How can a binder grip a site where greasy side chains lie among charged ones, without burying a charge or distorting its own backbone? That is the problem posed by this bacterial ferrous iron transporter FeoA-like domain-containing protein.

Target: MIRLSSCQEGDRVRIRKVEGEGIFKRRLQEMGMLKGAEIFIQKYAPLRDPMELVIKGYHLSIRVEEAEKILVQPLQRVRY

Starting 88-residue minibinder: QNFSPEEQRLRRDYINKLRFLLRLLDPAAQEPGYPNLAPPPSREEAEAYLRDAERIEREARRLGDREGEELARAAAQAARDRLRELSQ

This is the structural model for those sequences.
Amino acid sequence: MIRLSSCQEGDRVRIRKVEGEGIFKRRLQEMGMLKGAEIFIQKYAPLRDPMELVIKGYHLSIRVEEAEKILVQPLQRVRY
Amino acid sequence: QNFSPEEQRLRRDYINKLRFLLRLLDPAAQEPGYPNLAPPPSREEAEAYLRDAERIEREARRLGDREGEELARAAAQAARDRLRELSQ
Repeated sequence: MIRLSSCQEGDRVRIRKVEGEGIFKRRLQEMGMLKGAEIFIQKYAPLRDPMELVIKGYHLSIRVEEAEKILVQPLQRVRY
Repeated sequence: QNFSPEEQRLRRDYINKLRFLLRLLDPAAQEPGYPNLAPPPSREEAEAYLRDAERIEREARRLGDREGEELARAAAQAARDRLRELSQ
């Protein structure tokens, strides 16, 4: 399990825990940033902050400091 | 336009980057599906955005990508506007 802030562009991950305080955590939850949600890391801005994520079909930009509070699990492709 | 598959991948990448930078530089621009929780860029960030936009402008020019060049120029101008705004 790793922090979202340590992920690379092109990674697909699943949220395991959202840490943090009240209002920001609530805003994330309202946007579907909940345990079990899948995230694709789309882009980092030039200084690697902020990052743009794809979640539930929309693109969310957040600061790396906030992404540090989100624990994720890398996803692996299932081979058939 | 006659871009190779490799040039098309490169172009898609920098177009997506430029649109991302433009959204960060104008947080008042409301675009459905692109919520932005980041505060407006700092001076250091806007300077980095400008350098990156100028690099992409040169790359788009080299490829003959006029649309990419125009978009890069717009992103560079937005970064300059932000830097001017911060010069108080």

All structures and outcomes here are computed, so they forecast binding rather than measure it. Mutations are always in the binder, and each mutant is compared with the parent sequence, the best design up to that point.

## Mutant 1

In p.Lys17Arg/p.Ala38Tyr/p.Pro39Asn, the original lysine touches target Lys43, the alanine meets target Pro50 and Arg63, and the proline's backbone hydrogen-bonds to that arginine. The mutant ranks far worse, with no reliable placement on the target. Tyrosine may crowd the loop, but no mutation can be singled out.

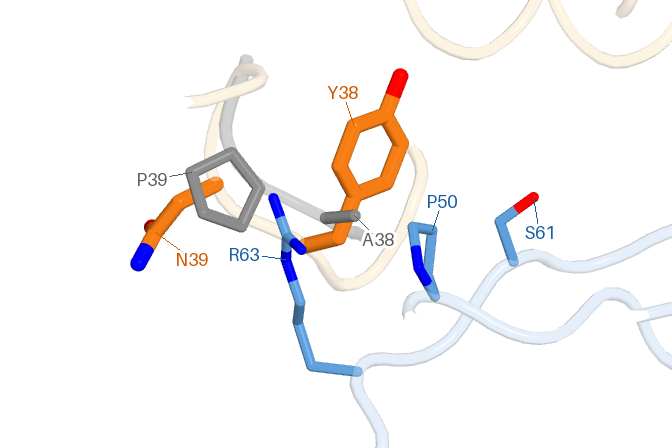
p.Ala38Tyr/p.Pro39Asn near target Pro50, Ser61 and Arg63, with old side chains gray, new ones orange and target residues blue. Dashes in these pictures mark polar contacts in a single prediction; the text counts only contacts that most of the models share.

## Mutant 2

p.Gly33Tyr replaces a loop glycine whose backbone hydrogen-bonds to target His59. The ranking holds about level, and the parent stays. Tyrosine finds no lasting partner, and binder Pro35 loses its contacts, perhaps offset by new ones from binder Phe20 and Tyr34.

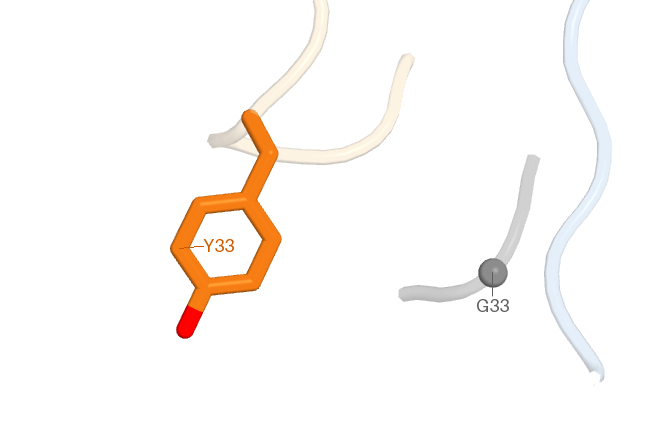
p.Gly33Tyr, with the old binder laid onto the new pose and no target residue close enough to draw.

## Mutant 3

Leu21, in the first helix, rests against target Pro46, and p.Leu21Ile swaps it for its isomer. The predicted loss is large. Isoleucine still reaches Pro46, so the contacts offer no explanation; branching nearer the backbone may suit this helix poorly.

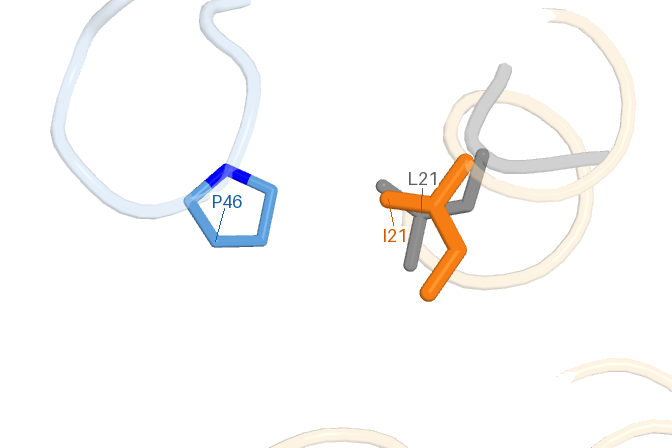
p.Leu21Ile beside target Pro46.

## Mutant 4

p.Phe20Leu alters a ring nestled among target Lys43, Tyr44, Ala45, Pro50, Met51 and Glu52. This ranks far worse, and no convincing complex emerges. Leucine probably cannot cover the surface that the flat ring does.

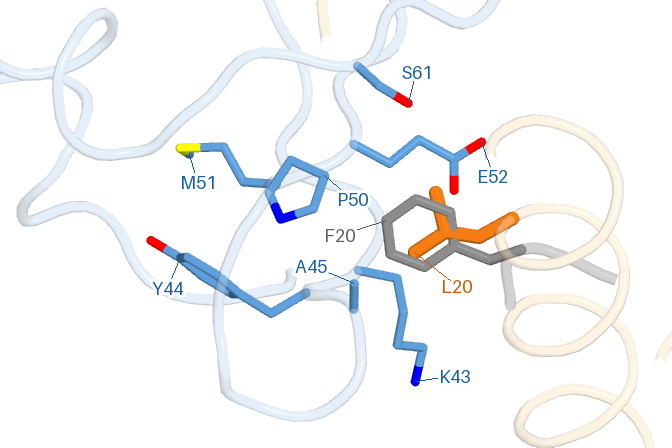
p.Phe20Leu amid target Lys43 to Ala45 and Pro50 to Glu52.

## Mutant 5

The strand residue Asn36 lies against target Ser61 and is replaced in p.Asn36Ile. A predicted loss follows. The contact survives, leaving the cause unclear, though a polar side chain may be a better neighbour for serine.

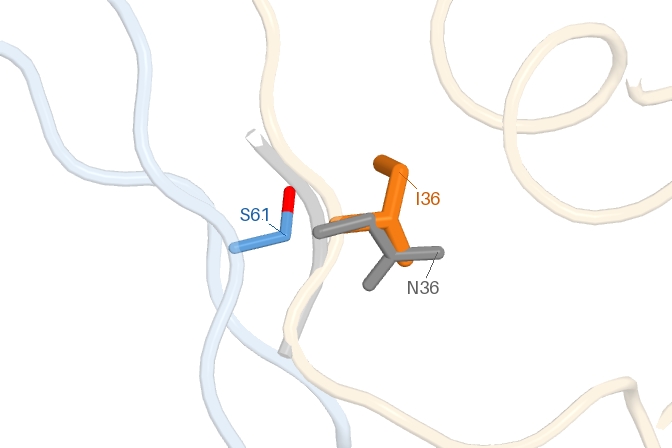
p.Asn36Ile next to target Ser61.

## Mutant 6

p.Tyr34Asn/p.Ala38Gln/p.Pro41Trp changes a tyrosine touching target His59, the alanine by target Pro50 and Arg63, and a proline grazing that arginine. It ranks far worse and cannot be placed with confidence. Lost aromatic contact or added loop bulk could be responsible.

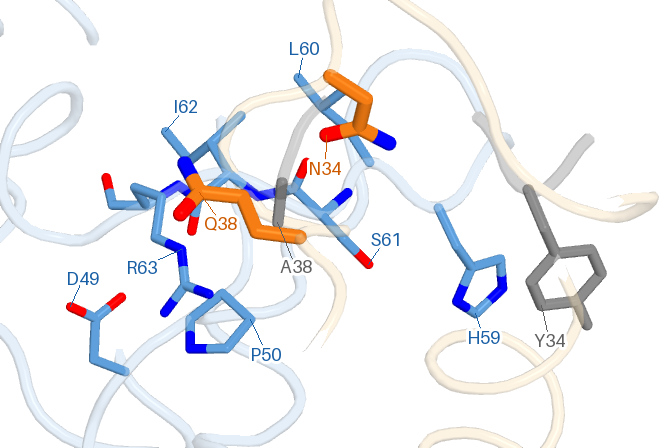
p.Tyr34Asn/p.Ala38Gln laid onto the parent's pose, near target Pro50, His59 and Arg63.

## Mutant 7

In p.Tyr34Leu/p.Pro35Val/p.Ala48Val, Tyr34 starts against target His59 and Ala48 against target Leu47. Pro35 touches target Met31 and Leu60 and shares a backbone hydrogen bond with target Ser61. The combination ranks worse. Yet those contacts persist, Val35 adds a backbone bond to target His59, and Val48 reaches target Pro46, so the contacts do not account for the result.

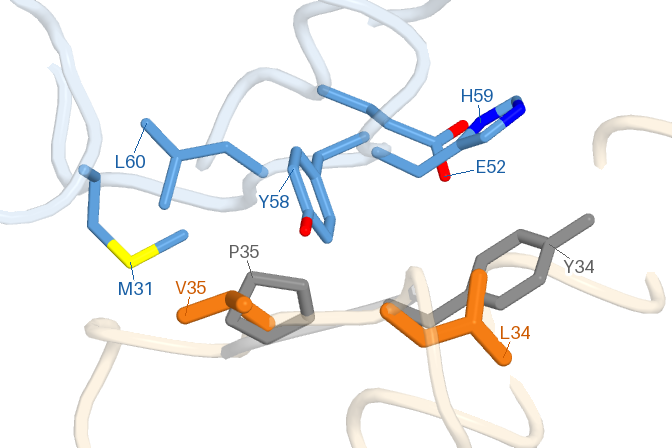
p.Tyr34Leu/p.Pro35Val near target Met31, His59 and Leu60.

## Mutant 8

p.Phe20Tyr adds a hydroxyl to the ring lying between the target's Lys43 to Ala45 and Pro50 to Glu52 stretches. The result is a large predicted loss, without a dependable pose. Together with the leucine mutant, this suggests a close fit that needs the full ring and has no place for a polar tip.

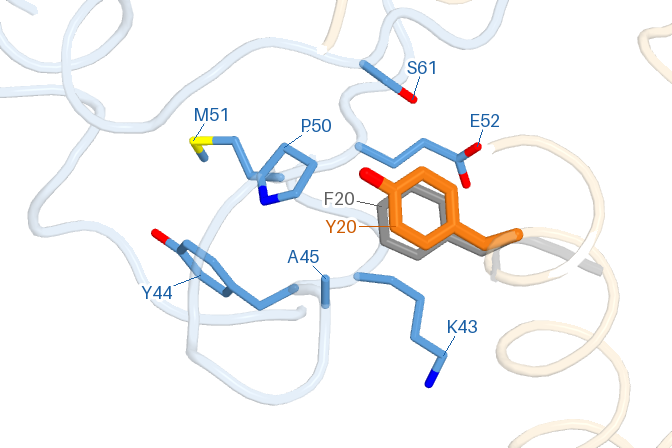
p.Phe20Tyr laid onto the parent's pose, among target Lys43 to Ala45 and Pro50 to Glu52.

## Mutant 9

Asn16, in the first helix, only brushes target Gln42 and Lys43 before p.Asn16Leu. The mutant ranks better and becomes the parent sequence. Leucine settles against Lys43, probably along the hydrocarbon stem below its charge, and also tends to favor a helix more than asparagine does.

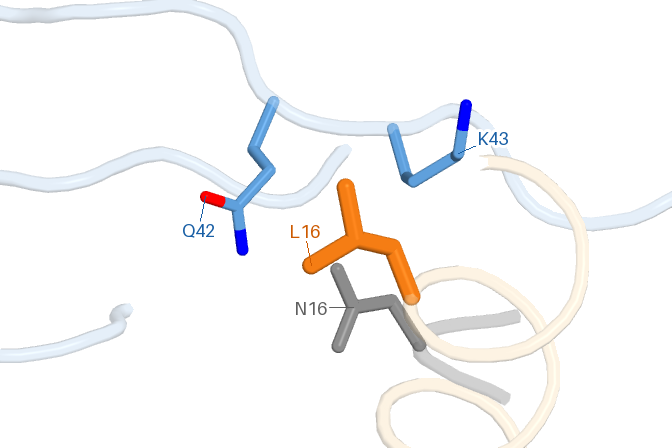
p.Asn16Leu beside target Gln42 and Lys43.

## Mutant 10

p.Lys17Arg/p.Ala38Ile/p.Ala48Ile enlarges residues touching target Lys43, Pro50 and Leu47, respectively. It ranks far worse. Arg17 makes only glancing contact, while Ile38 extends to target Ser61, Ile62 and Arg63, and Ile48 to target Pro46. Binder Leu37 loses its backbone bond to target Ser61, and binder Glu44 leaves target Leu47. The combined bulk may be too much.

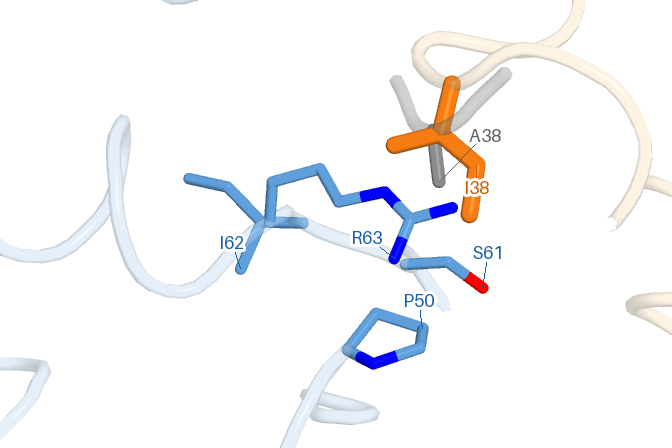
p.Ala38Ile near target Pro50, Ser61, Ile62 and Arg63.

## Mutant 11

With p.Lys17Thr/p.Ala38Val/p.Asp52Glu, the outgoing residues touch target Lys43, Pro50 and Pro46, respectively. A predicted gain makes this the new parent. Thr17 hydrogen-bonds to Lys43, Glu52 keeps Pro46, and Val38 adds target Ser61, Ile62 and Arg63. Binder Leu37 again loses its backbone bond, and binder Pro39 no longer rests on Arg63. Removing a positive charge beside Lys43 may help, as may modest growth at position 38, but neither is tested alone.

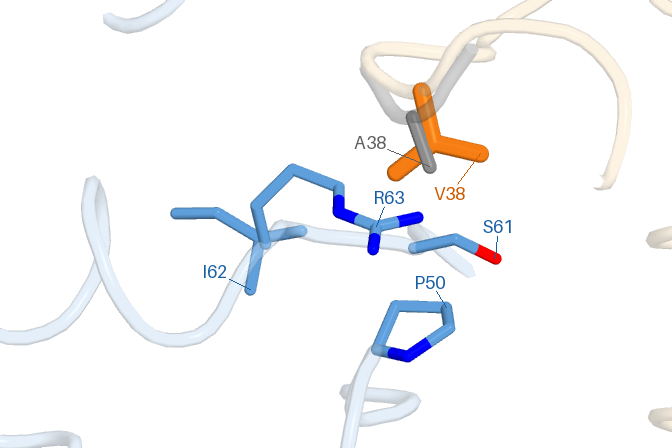
p.Ala38Val near target Pro50, Ser61, Ile62 and Arg63.

## Mutant 12

p.Glu44Arg reverses a charge in the second helix, against target Leu47. The ranking is essentially unchanged, so the parent is kept. Arginine makes the same contact, which presumably depends on the side chain's carbons rather than its charge.

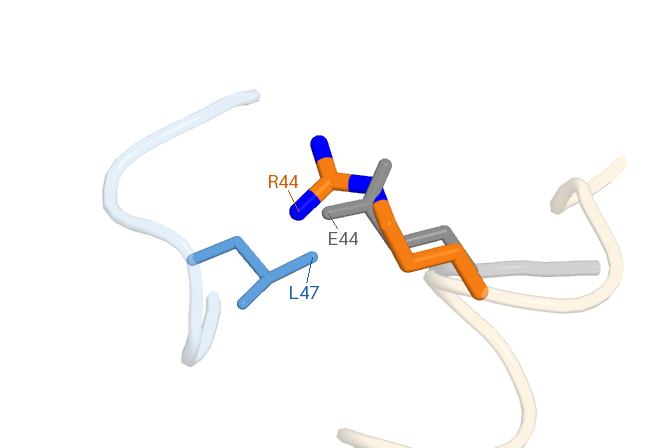
p.Glu44Arg beside target Leu47.

## Mutant 13

p.Leu21Glu/p.Leu37Gln/p.Glu45Asp replaces the leucine on target Pro46, another on target Phe24, Met31 and Leu60, and a glutamate salt-bridged to target Arg63. The predicted loss is severe. The binder adopts a different pose, with Glu21 at target Arg27, Gln37 at target His59 and Asp45 lacking a steady partner. Polar replacements probably fit the original greasy patches poorly.

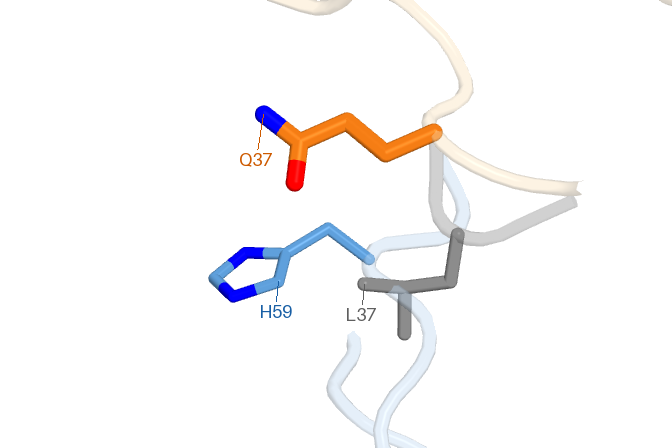
p.Leu37Gln near target His59, with the old binder laid onto the new pose.

## Mutant 14

In p.Arg23Lys/p.Leu37Tyr/p.Ala48Leu, the arginine pairs with target Glu52 and touches target His59, Leu37 occupies the same greasy patch, and the alanine meets target Leu47. This mutant ranks far worse. Lys23 keeps only the salt bridge, Leu48 retains Leu47 while binder Glu44 loses it, and Tyr37 merely skims target Ser61. Vacating Leu37's patch is a plausible cause, though not an isolated one.

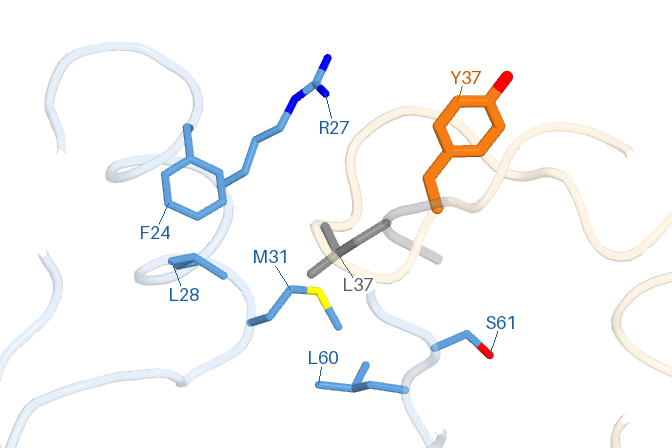
p.Leu37Tyr near target Phe24, Met31, Leu60 and Ser61.

## Mutant 15

p.Thr17Tyr/p.Phe20Tyr/p.Tyr49Phe changes the threonine bonded to target Lys43, the ring by target Pro50, and a tyrosine on target Ala45 and Pro46. A large predicted loss results, with no trustworthy pose. Tyr20 did as much alone, so little can be learned about the other mutations.

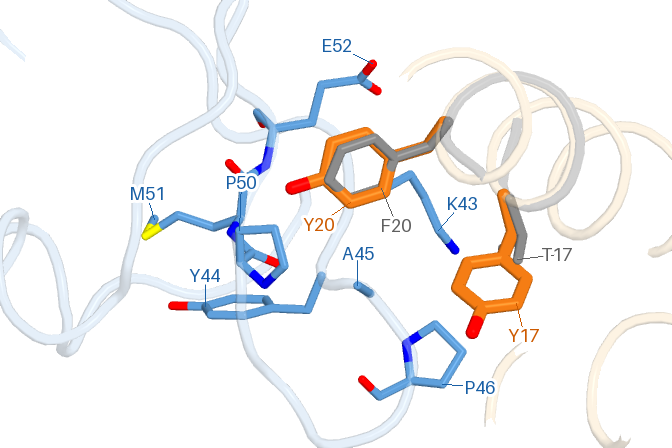
p.Thr17Tyr/p.Phe20Tyr laid onto the parent's pose, near target Lys43, Pro46 and Pro50.

## Mutant 16

In the current parent, Pro35 touches only target Met31, and p.Pro35Ile replaces it. This ranks better and is carried forward. Isoleucine adds target Leu60 and backbone bonds to target His59 and Ser61. Binder Gly33 and Tyr34 regain His59, although binder Arg23 leaves it, and binder Leu37 bonds to Ser61 again. Unlike proline, isoleucine has a backbone NH, which likely improves strand pairing. Valine offered that too in mutant 7, where its smaller size or the accompanying mutations may have outweighed it.

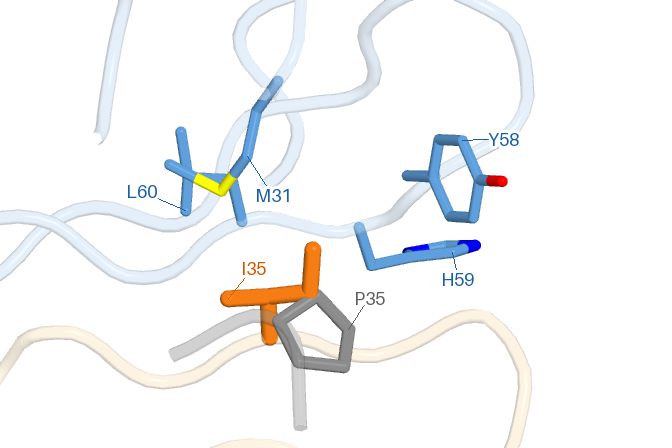
p.Pro35Ile near target Met31, Tyr58, His59 and Leu60.

## Mutant 17

p.Tyr34Ile/p.Glu44Lys/p.Glu52Asp alters residues lying against target His59, Leu47 and Pro46, respectively. It ranks worse. Lys44 and Asp52 keep their partners, but Ile34 scarcely reaches His59. Every mutant lacking Tyr34 ranks lower, hinting that its ring matters, though each carries other mutations.

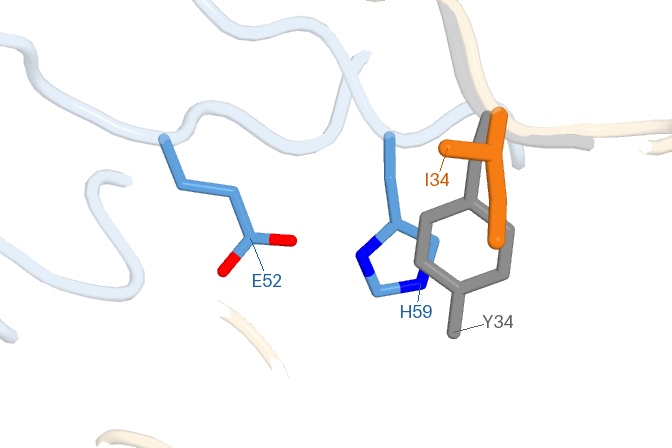
p.Tyr34Ile near target Glu52 and His59.

## What the target wants

The best design is mutant 16, carrying p.Asn16Leu/p.Lys17Thr/p.Pro35Ile/p.Ala38Val/p.Asp52Glu. It ranks far better than the start and has a confidently predicted interface.

Final sequence: QNFSPEEQRLRRDYILTLRFLLRLLDPAAQEPGYINLVPPPSREEAEAYLREAERIEREARRLGDREGEELARAAAQAARDRLRELSQ

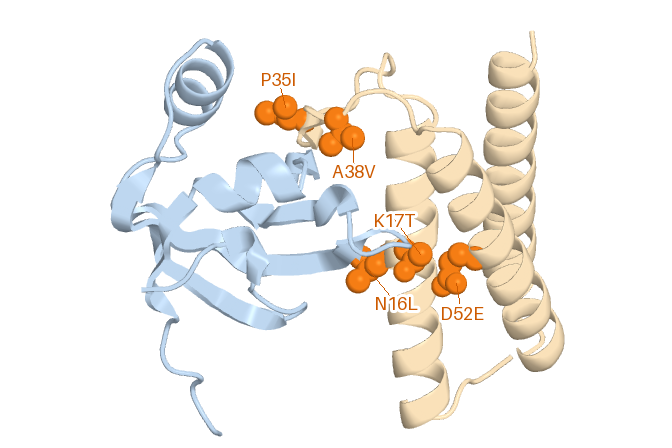
The final complex, with the target pale blue, the binder pale orange and side chains that differ from the start as orange spheres.

On the binder's first helix, the predictions favor Phe20 in its close-fitting site, Leu21 on target Pro46, and Leu16 along target Lys43. Binder Asp13, Arg23 and Glu45 supply salt bridges to target Lys43, Glu52 and Arg63.

Along the target's His59 to Ser61 strand, they favor backbone pairing, with isoleucine at binder position 35 and Asn36 retained. More tentatively, they favor binder Tyr34, Leu37 against target Phe24 and Leu60, and a compact hydrophobic residue at 38. Binder position 44 accepts either charge.

The predictions argue against even conservative swaps at binder positions 20 and 21. Polar replacements for Leu37 and bulky residues at 38 or 48 also look best avoided, though that evidence comes only from combined mutations.